User: My target is the heme-degrading monooxygenase HmoA from Streptosporangiales: MIARVWRATAAHPGQYRRVFEEEVLHDLQEVPGFRGAYLLADGPELVTLTLFDSMAAVRRFAGDGYEHEHVTPAARATLLRSDPAVRHYEVLAQADGPGG

My starting binder is an antibody Fv: VH: EVQLVQSGAEVKKPGASVKVSCKASGYLYFDDVSHWVRQAPGQGLEWIGGIILYNGETIYRRKFQGRVTMTADTSTSTVYMELSSLRSEDTAVYYCARVKWNALHYWGQGTLVTVSS VL: DVQVTQSPSSLSASVGDRVTITCRSSQSYLDSDGPTGLSWYLHKPGKAPQLLIYEASLRASGVPDRFSGSGSGTDFTLTISSLQPEDFATYYCMQKKRRQQTFGQGTKVEIK

In silico complex, binder last:
């Protein structure tokens, strides 16, 4: 399992969240091997954490330039800045929380 | 829903140049590669080259190196392909295409370029 | 330099027939970080090409399940399990290596 991590800054994180939910999640849900996504915030600082079965699944989503940020014009319009480099991590351990 | 809309048909004389545009609408990513493919009458599909939208980096098929120039205008989500020193064998329908899922998923409607004396 | 050869160059078949088209790449696309870069396209006169299969075997959205792909390494196959009248077209495989693309020469499928 691979974690894809991207960082950005937005003056109004809720504006980016709407674009993320409307555009990025729709694309991700169609990708074979996509496993889950989290949009995280600390004030204006944003992180997307997206989980995939493999690097093959990452490349289905992000293409040959998978180490570069994968951003739509609508998303960029909501951001002050973003990290053009995306990091990928092998998930070495995971656990689900209790069901309740 | 992604749409790619190309400029209209062109008629050119040998030795001239042609510039075809491809405007993208819908939810497209700037980091993807835009490709150009052509089909001459009675021939198969032929890849010409590609351009990364955000930085302008290009890769051309060797056959077209020195005659083709691809450019991008990110403010209008438009890519251009210019083919110079036209010959009659360059008569073809020219398509732009964009990648999704490691394949050419989105295609323009095609632009007929006719090169005749 | 990848070369891609399709077989046959043309065929005739009846509605309901099973059709098989093969594609051979001169070089295996094995990338430690990437998927198989072979895809299949349908092309009809006057229309843009349409993606059918990506990564050798995965069906694109909206493509009927009568279309399937298989193969690995250098040898790949597109199968149409029951040919329909709308399936007459020219079919192309395309090998992708990084950002370069190489089409096969095409296979014209004619329906009687």
């Amino acid at each position: 399992m691979i974690a894809r991590v991207w960082r950005a800054t937005a003056a109004h994180p809720g504006q980016y969240r709407r674009v993320f939910e409307e555009e990025v999640l729709h694309d991700l849900q169609e990708v074979p091997g996509f496993r889950g996504a989290y949009l995280l915030a600390d004030g204006p600082e944003l992180v997307t954490l997206t989980l995939f079965d493999s690097m093959a699944a990452v490349r289905r989503f992000a293409g040959d330039g998978y180490e570069h940020e994968h951003v739509t014009p609508a998303a960029r319009a909501t951001l002050l800045r973003s990290d053009p480099a995306v990091r990928h991590y092998e998930v070495l351990a995971q656990a689900d929380g209790p069901g309740g | 829903e992604v749409q790619l809309v190309q400029s209209g048909a062109e008629v050119k004389k040998p030795g001239a140049s042609v510039k075809v545009s491809c405007k993208a609408s819908g939810y497209l990513y700037f980091d993807d590669v835009s490709h150009w493919v052509r089909q001459a009458p009675g021939q198969g599909l032929e890849w010409i080259g590609g351009i990364i939208l955000y930085n302008g980096e290009t890769i051309y098929r060797r056959k077209f190196q020195g005659r083709v120039t691809m450019t991008a205008d990110t403010s209008t989500s438009t890519v251009y392909m210019e083919l110079s020193s036209l010959r009659s064998e360059d008569t073809a329908v020219y398509y732009c295409a964009r990648v999704k899922w490691n394949a050419l998923h989105y295609w323009g409607q095609g632009t007929l370029v006719t090169v005749s004396s | 330099d990848v070369q891609v050869t399709q077989s046959p160059s043309s065929l005739s078949a009846s509605v309901g027939d099973r059709v098989t088209i093969t594609c051979r790449s001169s070089q295996s696309y094995l990338d430690s970080d990437g998927p198989t870069g072979l895809s299949w396209y349908l092309h009809k006169p006057g229309k843009a090409p349409q993606l059918l299969i990506y990564e050798a075997s995965l069906r694109a959205s909206g493509v009927p399940d009568r279309f399937s792909g298989s193969g690995s390494g250098t040898d790949f196959t597109l199968t149409i399990s029951s040919l329909q009248p709308e399936d007459f077209a020219t079919y192309y495989c395309m090998q992708k290596k990084r950002r370069q693309q190489t089409f096969g020469q095409g296979t014209k499928v004619e329906i009687k």

How does it sit on the target?

Reply: All structures and outcomes here are computed predictions about the interface, not measurements. HC and LC mark the binder's heavy and light chains, each numbered sequentially; unprefixed residues are the target's.

HC Y29 in CDR-H1 lies against the H70, V71 and T72 loop, with HC Y54 in CDR-H2 against H68. HC W101 in CDR-H3 rests on E30, V31 and R60, and shares a backbone hydrogen bond with R60. Salt bridges join LC D31 to R59, LC E55 to R60 and LC K96 to D64, which LC R99 also touches. This is our initial baseline.

User: Can HC L28D/HC W101K/LC Y29D be regarded as beneficial?

Reply: No, it is predicted to be very detrimental, with no reliable pose. HC L28 and LC Y29 only graze T72 and R59, so I suspect the swap of an aromatic ring for a positive charge beside R60, though this step cannot separate the mutations.

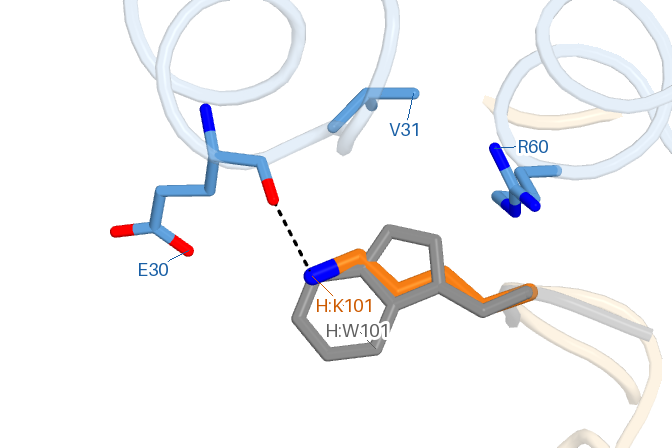
HC W101K beside E30, V31 and R60, with the old side chain gray, the new one orange and target residues blue. These views use one predicted model apiece and draw its polar contacts as dashes; the text counts only contacts that most of the models share.

User: Is my colleague right that HC W101F binds more poorly than the baseline?

Reply: No, predicted binding is comparable. Phenylalanine loses the backbone bond to R60 but still covers E30, V31 and R60, suggesting that a smaller ring suffices. The baseline keeps tryptophan.

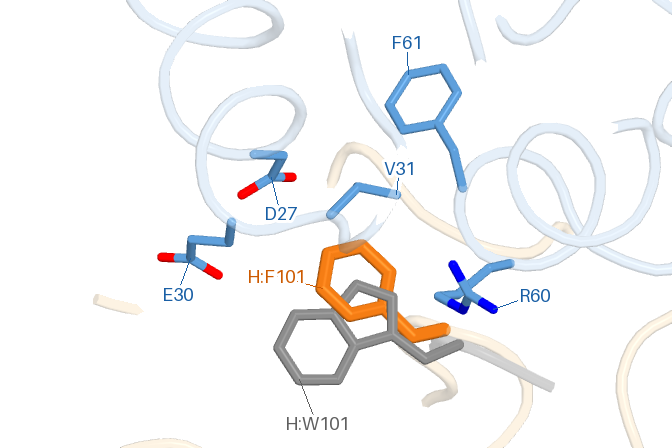
HC W101F with E30, V31 and R60.

User: How would HC D31F change the interaction?

Reply: It is expected to weaken it greatly, leaving no dependable pose. The aspartate only brushes H70, so its contacts explain little; a bulky ring may not fit beside that loop.

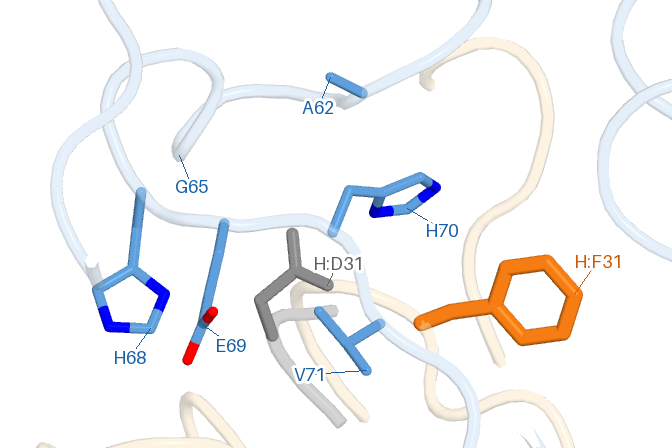
HC D31F laid onto the baseline pose near H68, H70 and V71.

User: Is LC D31E/LC D33F/LC R99P a stronger binder?

Reply: No, it is modelled as far weaker and cannot be placed confidently. The mutations lengthen the acid paired with R59, remove another acid nearby, and put proline where arginine meets D64. Any could contribute.

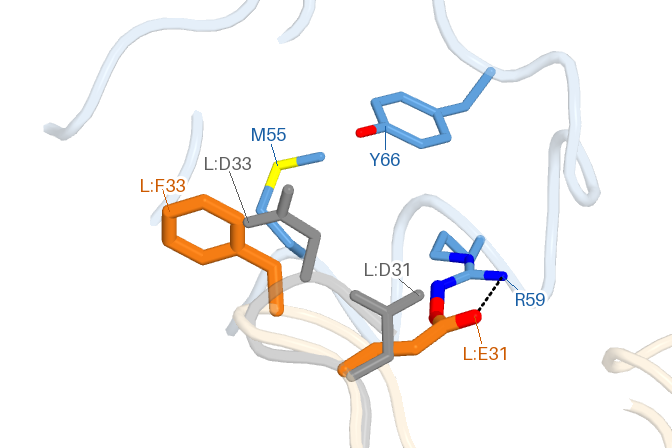
LC D31E/LC D33F with M55, R59 and Y66.

User: Does HC F30L benefit engagement of the target?

Reply: Yes, it is predicted to be beneficial, and becomes the baseline. Phenylalanine has no stable contact, whereas leucine nestles against T72 and P73 and forms a backbone hydrogen bond with V71. HC Y27 and HC N102 gain bonds to the E23 and R59 backbones, although LC R99 leaves D64. The smaller side chain probably lets CDR-H1 settle closer.

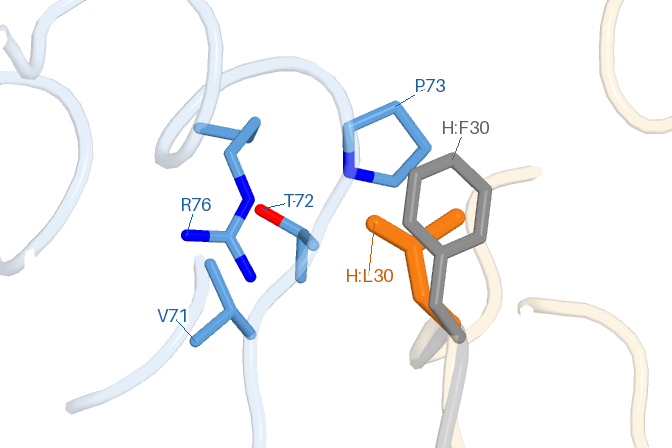
HC F30L with V71, T72, P73 and R76.

User: My colleague expects poorer binding from HC D31K/HC W101D/LC D33W. Do you agree?

Reply: Yes, computed binding is far poorer, with no trustworthy pose. In the baseline, HC D31 hydrogen-bonds to H70, HC W101 covers E30, V31, P32 and R60, and LC D33 bonds to R59 through its backbone. Charge reversal near H70 and an acid near E30 are both plausible costs.

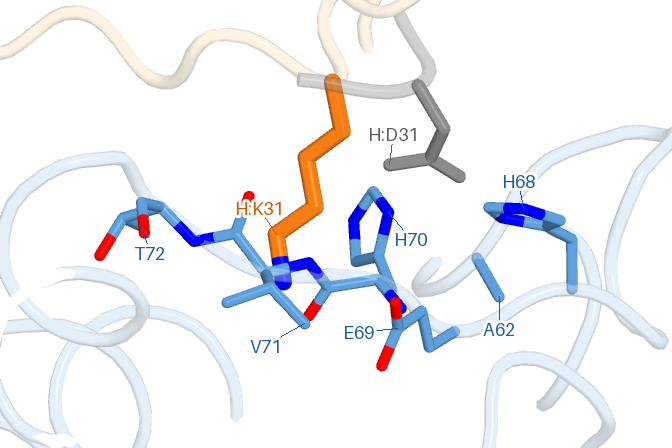
HC D31K laid onto the baseline pose near H68, E69 and H70.

User: What would HC Y29V/HC L30R/HC Y54D do to the interaction?

Reply: It is predicted to weaken it severely, and no clear pose emerges. The original residues all grip the stretch from H68 to P73, and the tyrosines hydrogen-bond to D27 and H68. Replacing them together probably dismantles that grip.

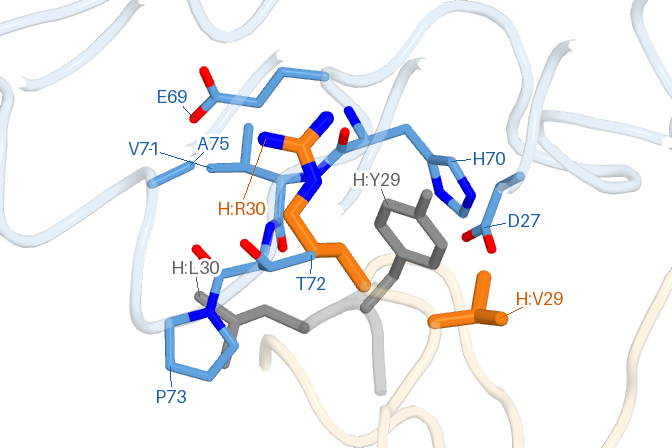
HC Y29V/HC L30R laid onto the baseline pose near D27, V71 and P73.

User: Does HC Y27F/HC Y29I/LC E55S bind more strongly?

Reply: No, far more weakly in the prediction, with its placement uncertain. The tyrosines hydrogen-bond to E23 and D27, and their replacements lack hydroxyls. Serine also cannot reproduce the LC E55 salt bridge to R60. These losses may compound.

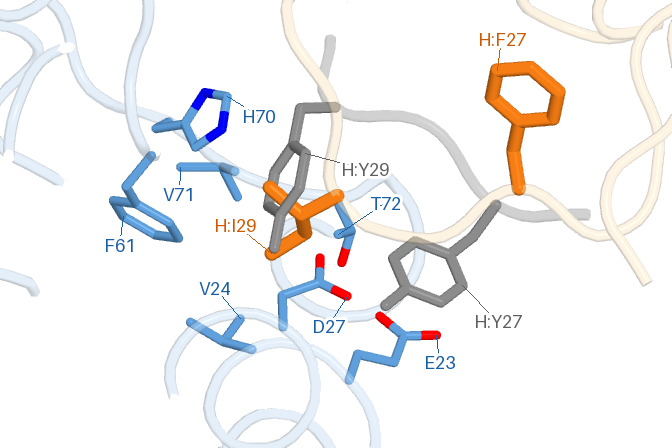
HC Y27F/HC Y29I laid onto the baseline pose near E23, D27 and T72.

User: Can HC Y29S be considered beneficial?

Reply: No, it is modelled as highly detrimental. Serine still hydrogen-bonds to D27, but the ring's packing against D27, H70, V71 and T72 disappears, along with the bonds from HC L30 to V71 and HC D31 to H70. The ring appears to brace its neighbours.

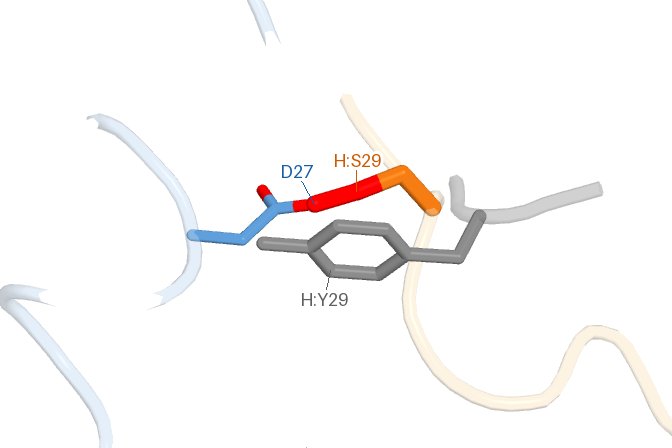
HC Y29S beside D27, with the old binder laid onto the new pose.

User: Is HC D32Y/HC Y54F/LC P35A a poorer binder, as my colleague thinks?

Reply: Yes, the prediction supports your colleague. Both new rings meet H70, but HC F54 gives up the tyrosine's hold on H68, and LC A35 loses proline's contact with A56 and R59. HC Y27 also releases E23 and T72. A new salt bridge from LC D33 to R59 apparently cannot compensate.

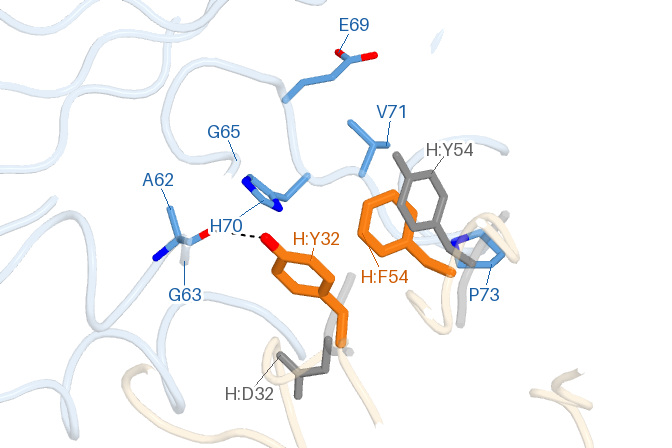
HC D32Y/HC Y54F near H70, with the old binder laid onto the new pose.

User: How would HC D32S affect the interaction?

Reply: It is expected to weaken it. Aspartate and serine both merely skim H70, so the contacts do not explain the loss.

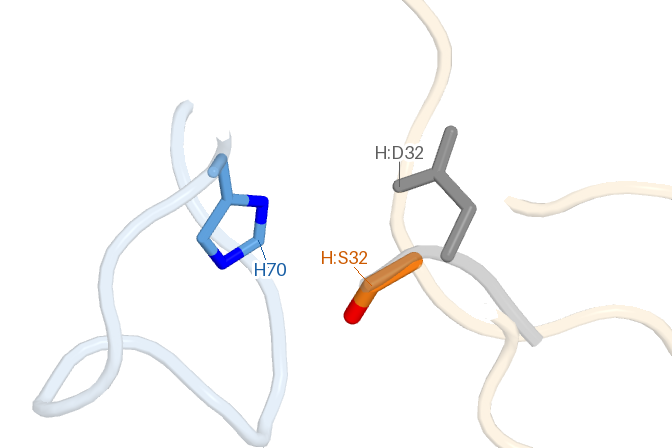
HC D32S beside H70.

User: Is HC Y27R/HC L28F/HC W101F a stronger binder?

Reply: Yes, it is predicted to be far stronger, and becomes the baseline. HC R27 stays against E23 and T72, trading tyrosine's bond to E23 for a hydrogen bond to H26 and a salt bridge with D27. A cation seems well suited to this acidic helix face. HC F28 leans on P73, which leucine hardly reaches, while HC F101 retains E30, V31 and R60. This step alone cannot apportion the credit.

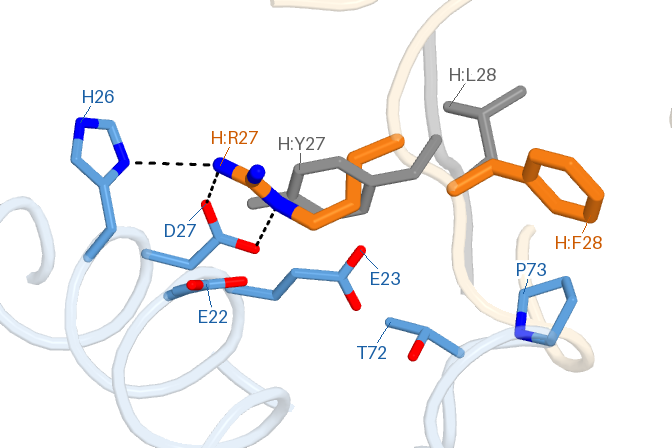
HC Y27R/HC L28F with E23, H26, D27 and P73.

User: Would HC F101E help engagement?

Reply: No, the computed effect is strongly detrimental. Glutamate touches R60 and bonds to its backbone, but abandons E30 and V31. Covering that patch seems to matter more, and E30 may repel the acid.

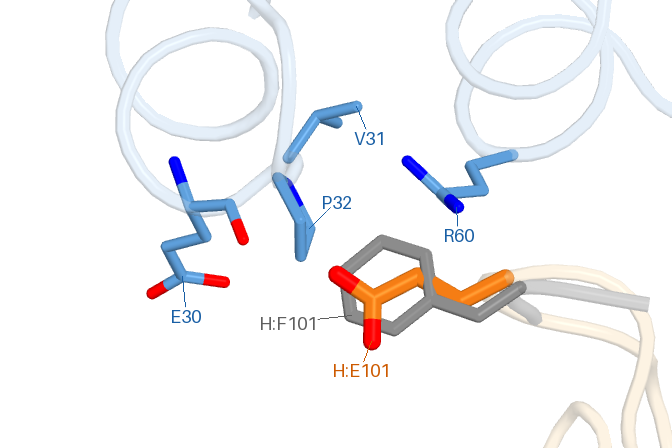
HC F101E with E30, V31, P32 and R60.

User: My colleague thinks HC R27Y binds more poorly. What is your opinion?

Reply: I agree: predicted binding falls sharply. Tyrosine lies against E23 and D27 but lacks the salt bridge and the H26 bond. This isolated reversal suggests that arginine contributes substantially to the baseline.

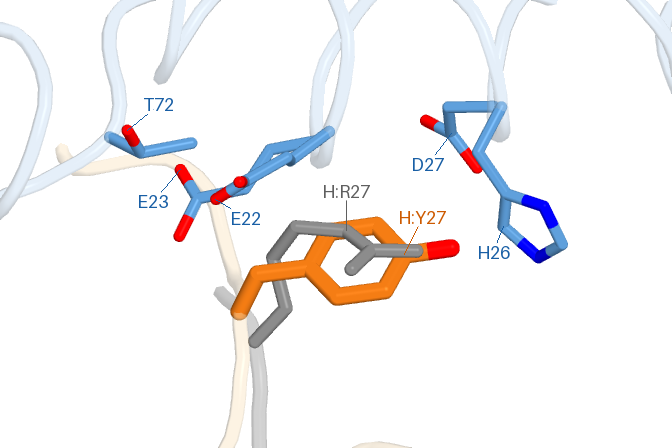
HC R27Y with E23, H26 and D27.

User: How would HC F28S/HC Y29F/LC L30T change the interaction?

Reply: It is modelled to weaken it greatly. HC S28 loses P73, while HC F29 lacks the hydrogen bond to D27 and moves from the H70 loop toward V31 and F61. HC L30 loses its V71 bond too, suggesting that CDR-H1 slips. LC position 30 makes no lasting contact either way.

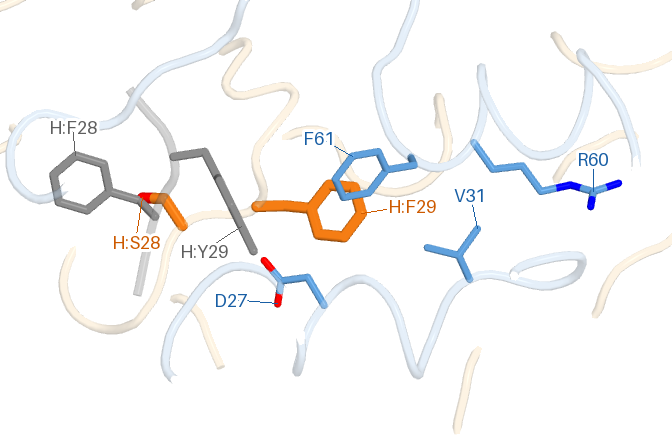
HC F28S/HC Y29F near D27, V31 and F61, with the old binder laid onto the new pose.

User: Is HC R27Y/HC F28L/LC G37D stronger?

Reply: No, it is predicted to be much weaker. The D27 salt bridge and the ring on P73 both go. Unlike glycine, LC D37 pairs with R59, but it also sits near the like-charged D64, while LC K96 approaches R59. Repulsion may offset the new pairing.

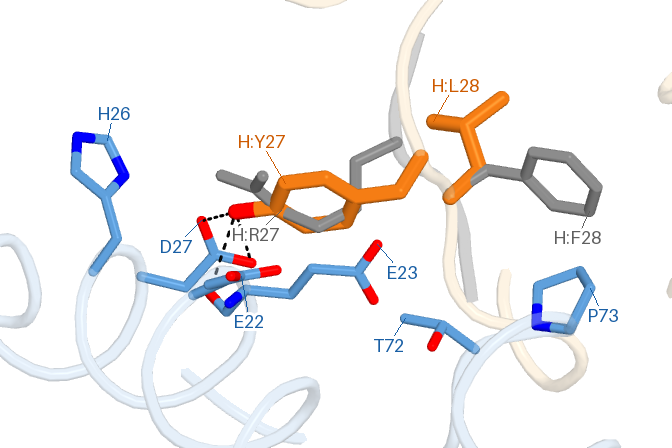
HC R27Y/HC F28L with E23, D27, T72 and P73.

User: Can HC R27L be regarded as beneficial?

Reply: No, it is computed to be very detrimental. Leucine touches E23, D27 and T72 but cannot form arginine's polar bonds. As with tyrosine, packing without positive charge seems insufficient.

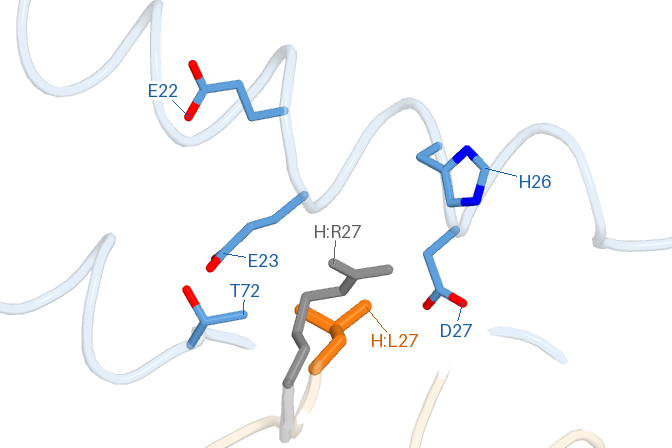
HC R27L with E23, D27 and T72.

User: Does HC R27K/HC A103I/LC G34E bind more poorly, as my colleague suspects?

Reply: No, it is predicted to bind more strongly, and is carried forward. Lysine preserves the D27 salt bridge and hydrogen-bonds to the E23 backbone instead of H26. HC I103, like alanine, makes no steady contact. LC E34 replaces a glycine grazing R59 and lies near D64, a possible repulsion. Elsewhere, HC Y54 bonds to H68, HC F101 bonds to the R60 backbone, and HC N102 meets G63. The gain may reflect better overall seating, with no single mutation isolated.

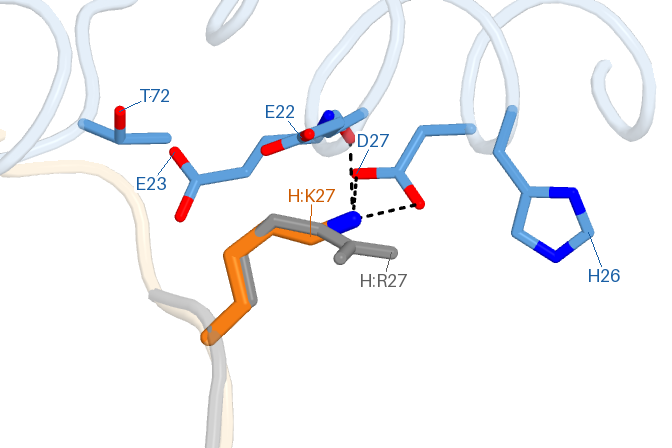
HC R27K with E23, H26 and D27.

User: Which design is best overall, and what does this target want?

Reply: The current baseline, predicted to bind far better than the start, carries HC Y27K/HC L28F/HC F30L/HC W101F/HC A103I/LC G34E: VH: EVQLVQSGAEVKKPGASVKVSCKASGKFYLDDVSHWVRQAPGQGLEWIGGIILYNGETIYRRKFQGRVTMTADTSTSTVYMELSSLRSEDTAVYYCARVKFNILHYWGQGTLVTVSS VL: DVQVTQSPSSLSASVGDRVTITCRSSQSYLDSDEPTGLSWYLHKPGKAPQLLIYEASLRASGVPDRFSGSGSGTDFTLTISSLQPEDFATYYCMQKKRRQQTFGQGTKVEIK

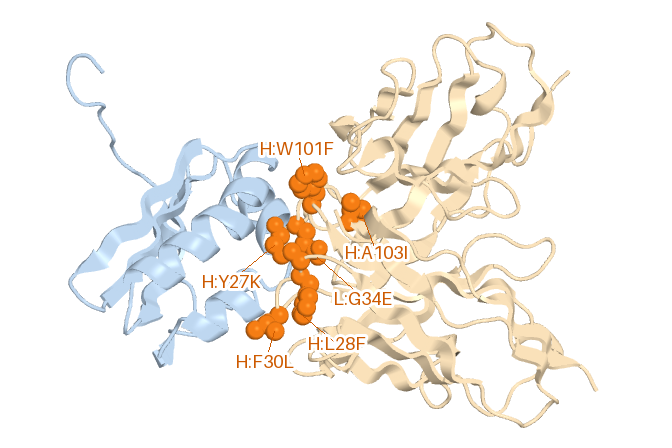
The final complex, with the target pale blue, the binder pale orange and side chains differing from the start as orange spheres.

The predictions favor a CDR-H1 that bridges the acidic E23 and D27 helix and the H70 to P73 stretch. That means lysine or arginine at HC 27, tyrosine at HC 29 for both packing and hydrogen bonding, and leucine over phenylalanine at HC 30. HC F28 adds contact with P73, though it is never tested alone. Aspartates fare best among the residues tried at HC 31 and HC 32.

At HC 101, they favor phenylalanine or tryptophan over the E30 and V31 patch. Supporting contacts come from HC Y54 on H68, HC N102 on D64 and LC P35 on A56 and R59, with salt bridges from HC K100 to E30, LC E55 to R60 and LC K96 to D64.

They disfavor tyrosine or leucine at HC 27, shrinking HC Y29, a bulky ring at HC 31, and a charged side chain at HC 101.